# Binding a polar surface on interferon-induced 17 kDa protein

A surface that mixes charges and amides with small hydrophobic patches poses a chemical problem: every polar group a binder covers loses water, and that loss has to be repaid. Our site, on a domain of the ubiquitin-like interferon-induced 17 kDa protein (ISG15), is such a surface. Everything said here about structure and binding is computed rather than measured.

The target: MDEPLSILVRNNKGRSSTYEVRLTQTVAHLKQQVSGLEGVQDDLFWLTFEGKPLEDQLPLGEYGLKPLSTVFMNLRLRGGLEHHHHHH

The starting binder, an antibody Fv: VH: QVQLVQSGAEVKKPGASVKVSCKASGYTVRYLFIHWVRQAPGQGLEWMGRISLYDGITKYAPRLQDRVTMTRDTSTSTVYMELSSLRSEDTAVYYCARPRSPYSRSLAYWGQGTTVTVSS VL: DVVMTQSPLSLPVTLGQPASISCKSSQSLLYFGGYNELNWFQQRPGQSPRRLIYEATKRDSGVPDRFSGSGSGTDFTLKISRVEAEDVGVYYCMQQLGSPPTFGQGTRLEIK

Predicted starting complex, target first:
Amino acid sequence: MDEPLSILVRNNKGRSSTYEVRLTQTVAHLKQQVSGLEGVQDDLFWLTFEGKPLEDQLPLGEYGLKPLSTVFMNLRLRGGLEHHHHHH
Amino acid sequence: QVQLVQSGAEVKKPGASVKVSCKASGYTVRYLFIHWVRQAPGQGLEWMGRISLYDGITKYAPRLQDRVTMTRDTSTSTVYMELSSLRSEDTAVYYCARPRSPYSRSLAYWGQGTTVTVSS
Amino acid sequence: DVVMTQSPLSLPVTLGQPASISCKSSQSLLYFGGYNELNWFQQRPGQSPRRLIYEATKRDSGVPDRFSGSGSGTDFTLKISRVEAEDVGVYYCMQQLGSPPTFGQGTRLEIK
């Protein structure tokens, strides 16, 4: 249950990076890991998995993530002027 | 039924630290953030930060991040907010608050407030 | 930070008359899934804030139906259809979509 697994997070430019996570950690914790690697503050994006937004307060295990699952990083638009990739 | 009960009023000198507690009682969902919000006399509300009661991960307001520390004790469902290097402008009522559920961000339940007075 | 601007800041109202409070955000508060992350709080003198409205339009449990919220995106309104003496206090809007969460400056409702 608390064993580490690797997941992929696809950034706003379409590149995927591998993250070691535990299903018992919160989504908020994963966002901090993504923020550290991507250099984007964790309040400037949200994560989705299978079209569902991940709620910061919940553990990753609530979402059915499996090894090598792909989670999507979505930037929060400021005034609607930033367009890097397809929005989900 | 759901209550957030805070520790009592504090009087502090400039340069000291204060640690305020907030105990959740009644029905408690373990996957919740507890937030801290303060209000200086005659002023509006300022969000200070939040902590997960579940895994302890924190986020602090940028204005306060160098002076605020939040911790929790899962066995007692209690969170703590510590503010260091106190100044007179830190005189305020300090509130803890929480959402109703893990799927809501809105602050449904508020503690009674803790008055912290910083005077020379 | 997302700036929340309330108007008016002071609102004297005759008992039994309607009141209306505006809240404007510097960014859209429309969240993924189509709802707005805008809340309204009432703070009676000497008391903790009390949530009145969440998701812009939904009344909290125990809030009288004379209170209503409306608006979307950046423009939101709290209305009180008939002001009562117990409604005296300060009203705050709040957003939690942007970080940090921010409040409007408050609207002080008084009976004149």

Numbering is sequential along each chain. Binder residues are marked heavy or light, and each trial makes its substitutions in the running best.

## Trial 1: heavy Phe33Leu and light Ser99Gly

Heavy Phe33, in CDR-H1, rests against target Ala28, Asp56 and Gln57 and makes a backbone hydrogen bond to Gln57. Light Ser99, in CDR-L3, touches target Asp43.

Built from the starting design, this variant is predicted to be a far weaker binder and is set aside. No reliable pose emerges. Leucine may cover less surface than the ring, and glycine may loosen its loop, but the two effects cannot be separated.

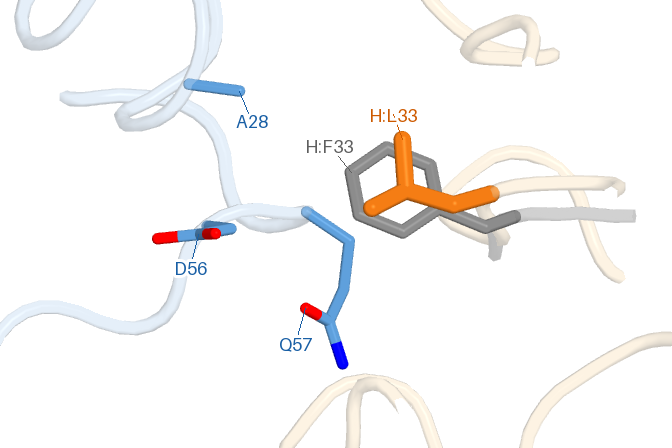
Heavy Phe33Leu, with the old side chain gray, the new one orange, and target Ala28, Asp56 and Gln57 blue. Throughout, dashed lines are the polar contacts of just the one model drawn; some don't hold up in repeat predictions, and the text doesn't count them.

## Trial 2: heavy Pro102His

Heavy Pro102, in CDR-H3, lies against target Leu58 and hydrogen-bonds through its backbone to target Gln57.

The binder is predicted to bind about as before, so proline stays. The pose shifts, yet histidine keeps both contacts, plausibly because a backbone bond does not require one particular side chain.

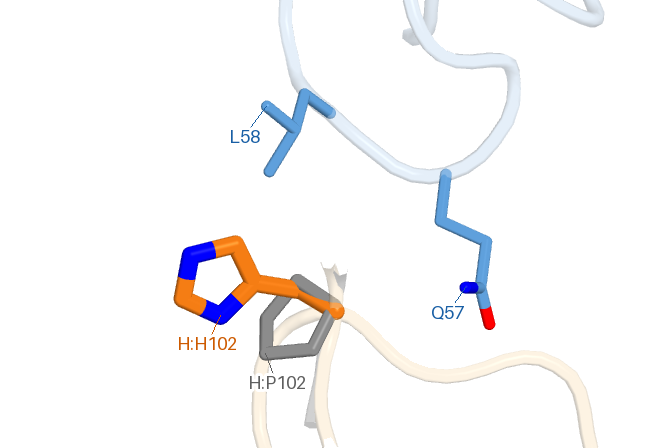
Heavy Pro102His beside target Gln57 and Leu58.

## Trial 3: heavy Leu32Lys and heavy Tyr54Asp

Heavy Leu32 only grazes target Gln57, while heavy Tyr54, in CDR-H2, covers target Thr24 and Pro59.

The pair yields a binder expected to grip far less firmly than the running best, and it is dropped. Its placement is uncertain. Either new charge could be costly to bury without a partner.

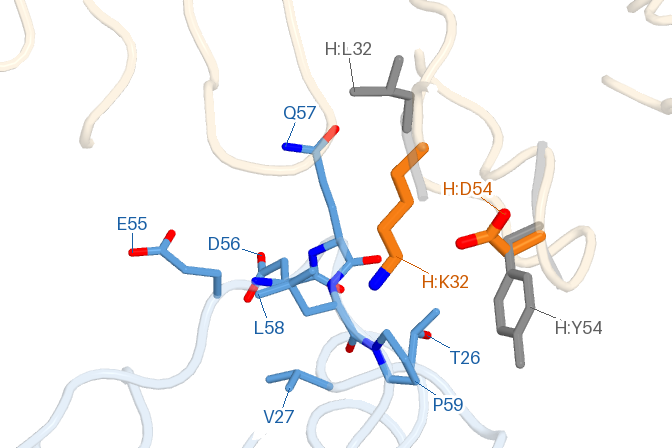
Heavy Tyr54Asp and Leu32Lys, overlaid on the earlier pose near target Thr26, Asp56, Gln57 and Pro59.

## Trial 4: heavy Phe33Asn, heavy Pro102Val and light Phe32Val

Heavy Phe33 and heavy Pro102 both engage target Gln57. Light Phe32, in CDR-L1, sits against target Trp46 and Pro53.

Of the two designs, the better predicted binder is the running best, by a wide margin. The variant has no dependable pose. Removing two aromatic rings probably costs packing, although no single substitution can be blamed.

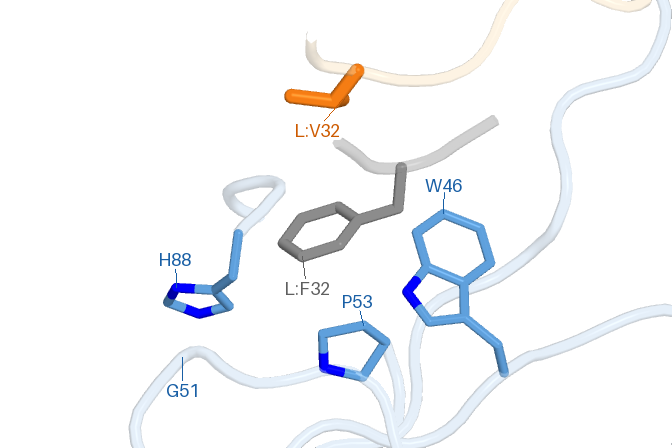
Light Phe32Val, overlaid on the earlier pose near target Trp46 and Pro53.

## Trial 5: heavy Leu32Ala and heavy Asp55Ser

Heavy Leu32 scarcely reaches the target. Heavy Asp55, in CDR-H2, hydrogen-bonds to both the backbone and the side chain of target Thr26.

If these substitutions are applied, predicted binding goes down sharply, so neither is kept. The new contacts cannot be read with confidence. A carboxylate can accept hydrogen bonds on two oxygens, an arrangement serine probably cannot copy, and alanine may also leave CDR-H1 less well supported.

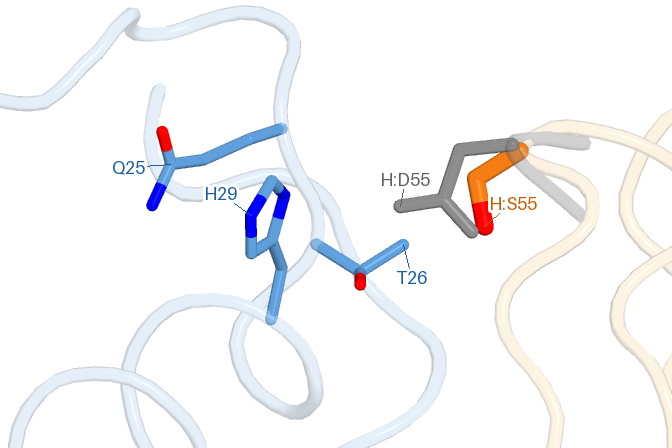
Heavy Asp55Ser, overlaid on the earlier pose near target Gln25, Thr26 and His29.

## Trial 6: heavy Phe33Glu

A carboxylate replaces the ring that lies across target Ala28, Asp56 and Gln57.

With glutamate introduced, computed affinity falls steeply, and phenylalanine stays. No trustworthy pose is found, but here the loss belongs to one substitution. Glutamate likely gives up the ring's packing while bringing negative charge close to target Asp56.

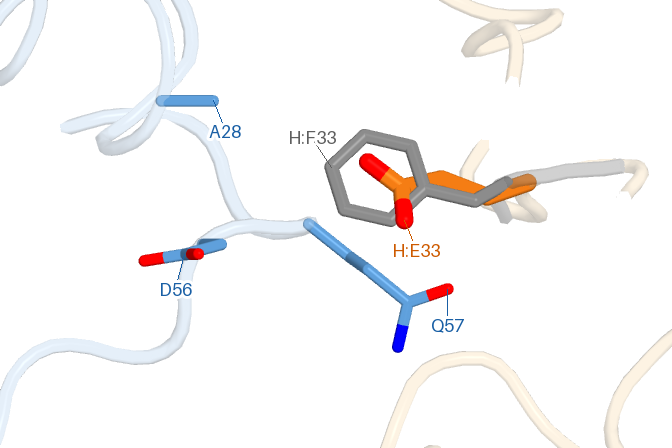
Heavy Phe33Glu, overlaid on the earlier pose near target Ala28, Asp56 and Gln57.

## Trial 7: heavy Ile57Asn

Heavy Ile57, in CDR-H2, leans on His29 and Gln32 in a target helix.

The variant is predicted to be a far stronger binder and becomes the running best. Heavy Asn57 keeps the contact with target His29 and adds a hydrogen bond to target Gln32. The likely lesson is that a similarly sized amide satisfies a polar group that isoleucine can only cover.

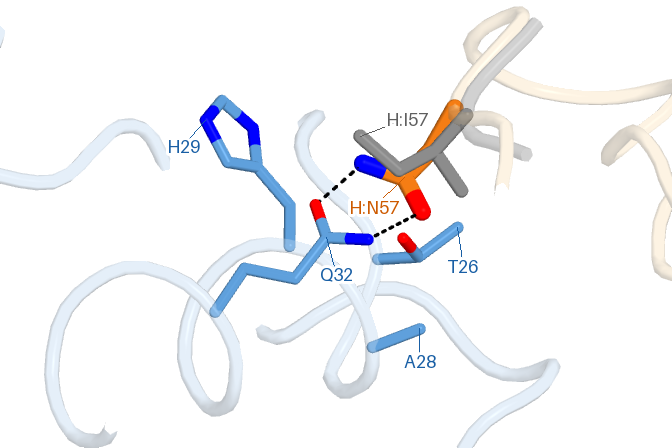
Heavy Ile57Asn beside target Thr26, Ala28, His29 and Gln32.

## Trial 8: heavy Tyr103Asn and light Leu97Val

Heavy Tyr103, in CDR-H3, contacts target Glu55 and Leu58. Light Leu97, in CDR-L3, meets target Arg76.

The binder is now predicted to bind more readily, and both substitutions are carried forward. Heavy Asn103 only brushes target Glu55, Gln57 and Leu58, while light Val97 still meets target Arg76. Nearby, heavy Arg105 gains a salt bridge to target Asp56. The smaller side chains may let the loops settle differently, though neither substitution is tested alone.

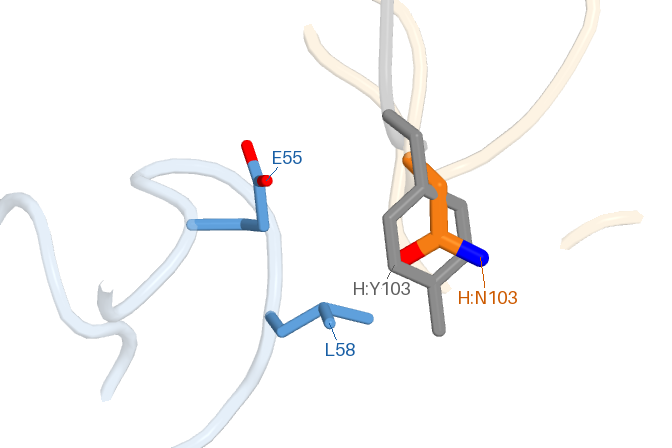
Heavy Tyr103Asn beside target Glu55 and Leu58.

## Trial 9: heavy Leu32Ile, heavy Phe33Ile and heavy Ser104Ile

All three positions border target Gln57. Heavy Leu32 skims it, and heavy Phe33 and heavy Ser104 make backbone hydrogen bonds to it.

These substitutions yield a binder modelled to grip far less firmly, with no settled pose, and they are discarded. Isoleucine branches close to the backbone, so it may distort those bonds, and it lacks the flat face of phenylalanine.

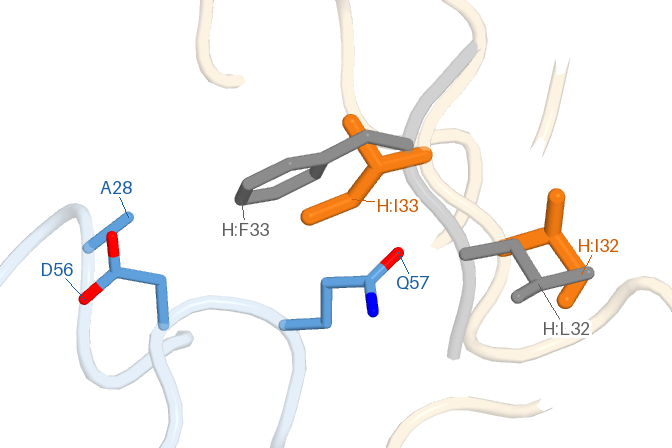
Heavy Phe33Ile and Leu32Ile, overlaid on the earlier pose near target Ala28, Asp56 and Gln57.

## Trial 10: heavy Phe33Asn and light Phe32Asn

Amides replace the heavy-chain ring on target Ala28, Asp56 and Gln57 and the light-chain ring on target Trp46 and Pro53.

Between this variant and the running best, the prediction strongly favors the running best. The variant cannot be placed reliably. Lost packing is again plausible, and the result matches the other variants that remove heavy Phe33.

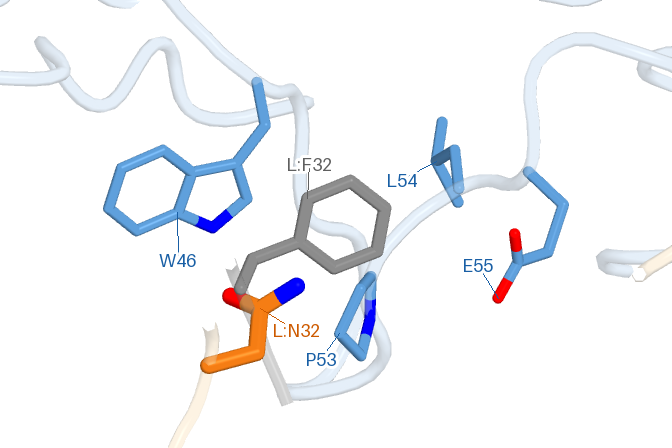
Light Phe32Asn, overlaid on the earlier pose near target Trp46, Pro53 and Glu55.

## Trial 11: heavy Tyr54Thr, light Phe32Arg and light Tyr35Ile

Heavy Tyr54 covers target Thr24 and Pro59, and light Phe32 covers target Trp46 and Pro53. Light Tyr35 has no consistent target contact.

With all three applied, predicted binding goes up, giving a new running best. Heavy Thr54 touches target Thr26 and Pro59, and light Ile35 still has no steady partner. Light Arg32 keeps the ring's contacts and adds a salt bridge to target Glu55, while the bridge from heavy Arg105 to target Asp56 disappears. Arginine may suit this spot by offering both a long packing surface and a charge, but the gain belongs to the set.

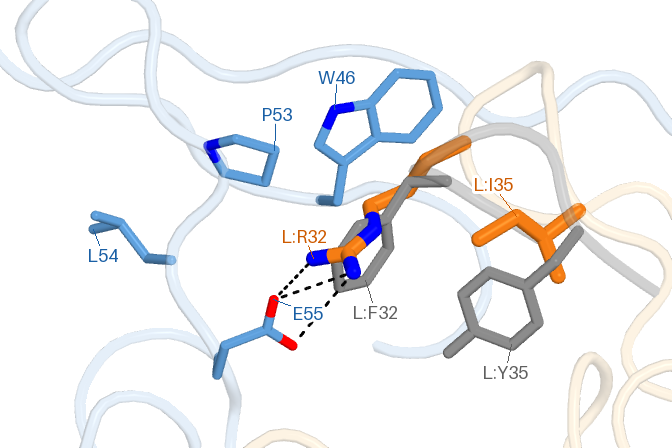
Light Phe32Arg and Tyr35Ile, shown with target Trp46, Pro53 and Glu55.

## Trial 12: heavy Tyr31Lys

Heavy Tyr31, in CDR-H1, lies over target Leu58 and Pro59.

With lysine introduced, computed affinity holds roughly steady, and tyrosine is retained. Heavy Lys31 trades that packing for a salt bridge to target Glu62, and a backbone hydrogen bond between light Ser28 and target Gly79 is lost. The gain and the losses seem to cancel.

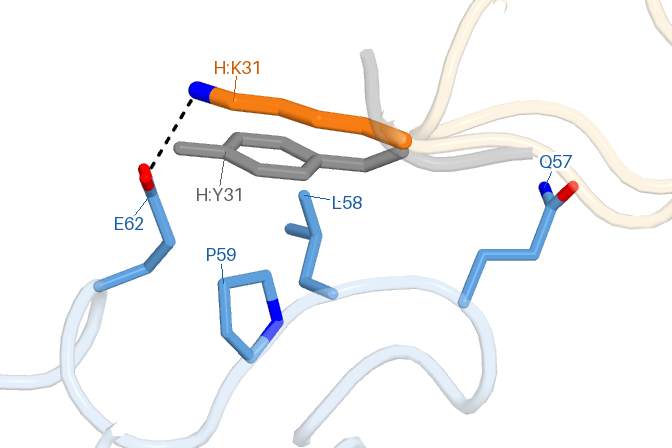
Heavy Tyr31Lys beside target Leu58, Pro59 and Glu62.

## Trial 13: heavy Asp55Thr and heavy Pro99Ser

Heavy Asp55 sits against target Gln25 and Thr26, hydrogen-bonding to the latter. Heavy Pro99, in CDR-H3, has only a glancing contact with target Gln57.

This variant is predicted to be much the weaker binder and is not kept. It gives no clear pose. Threonine, like serine, may fail to replace the carboxylate, and losing proline may also make CDR-H3 more flexible.

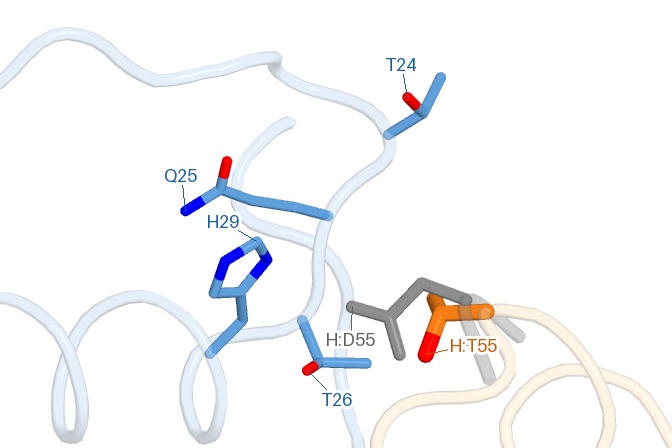
Heavy Asp55Thr, overlaid on the earlier pose near target Gln25, Thr26 and His29.

## Trial 14: heavy Ser52Asp, heavy Lys59Gly and light Gly98Asp

Heavy Lys59 forms a salt bridge with target Asp42. Heavy Ser52 just reaches target Thr26, and light Gly98 grazes target Asp43 and Arg76.

The binder is now expected to bind far less readily, so the running best stands. With no credible pose, we can only infer that removing a positive charge and adding two negative ones suits the region around target Asp42 and Asp43 poorly.

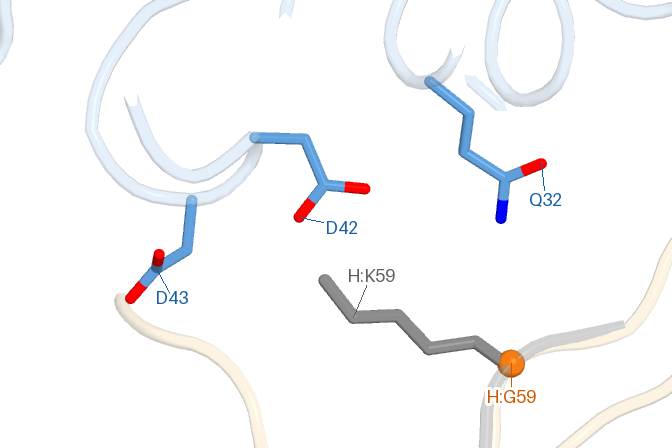
Heavy Lys59Gly, overlaid on the earlier pose near target Gln32, Asp42 and Asp43.

## Trial 15: heavy Leu32Ile

Heavy Leu32, in marginal contact with target Gln57, now changes alone.

The substitution yields a binder predicted to grip about as firmly, and leucine stays. Isoleucine makes the same faint contact. The bond between light Ser28 and target Gly79 is lost, which the local contacts do not explain. This tolerance suggests that the loss in trial 9 owes more to its other substitutions.

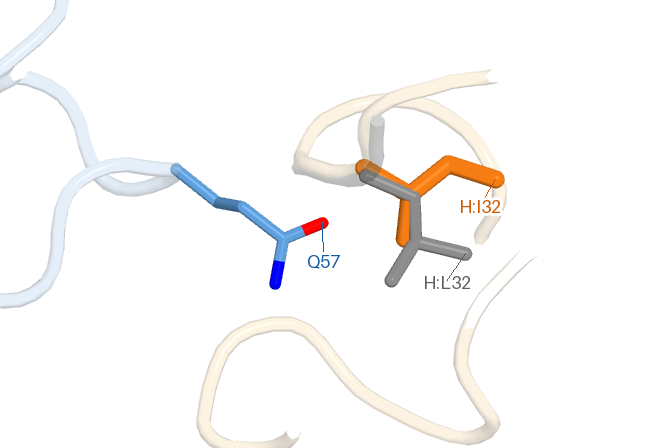
Heavy Leu32Ile beside target Gln57.

## What this target wants from a binder

The best design overall is the trial 11 variant, predicted to bind far better than the start, with a confidently modelled interface. It carries heavy Tyr54Thr, Ile57Asn and Tyr103Asn, together with light Phe32Arg, Tyr35Ile and Leu97Val.

Its sequence: VH: QVQLVQSGAEVKKPGASVKVSCKASGYTVRYLFIHWVRQAPGQGLEWMGRISLTDGNTKYAPRLQDRVTMTRDTSTSTVYMELSSLRSEDTAVYYCARPRSPNSRSLAYWGQGTTVTVSS VL: DVVMTQSPLSLPVTLGQPASISCKSSQSLLYRGGINELNWFQQRPGQSPRRLIYEATKRDSGVPDRFSGSGSGTDFTLKISRVEAEDVGVYYCMQQVGSPPTFGQGTRLEIK

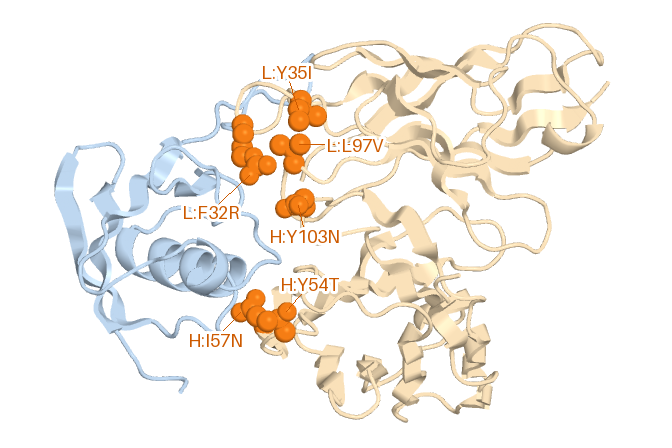
The whole final complex, with the target pale blue, the binder pale orange, and side chains that differ from the start as orange spheres.

The predictions favor an interface centered on target Gln57, held by backbone hydrogen bonds from heavy Phe33, Ser101, Pro102 and Ser104. They favor keeping the aromatic ring at heavy 33 and placing an amide at heavy 57 opposite target Gln32, the one gain traced to a single substitution.

Combined substitutions give less direct support to a carboxylate at heavy 55 for target Thr26, a positive charge at heavy 59 for target Asp42, and arginine at light 32 for target Trp46, Pro53 and Glu55. Heavy 54, heavy 103 and light 97 can take smaller side chains, while heavy 31 tolerates lysine and heavy 102 histidine. Light Lys24 and Thr74 also touch target Leu81, but that residue appears to belong to a purification tag and should not be relied on.

The predictions argue against replacing heavy Phe33 with aliphatic or polar residues, exchanging heavy Asp55 for a small hydroxyl side chain, and making the binder more negative near the target's aspartates.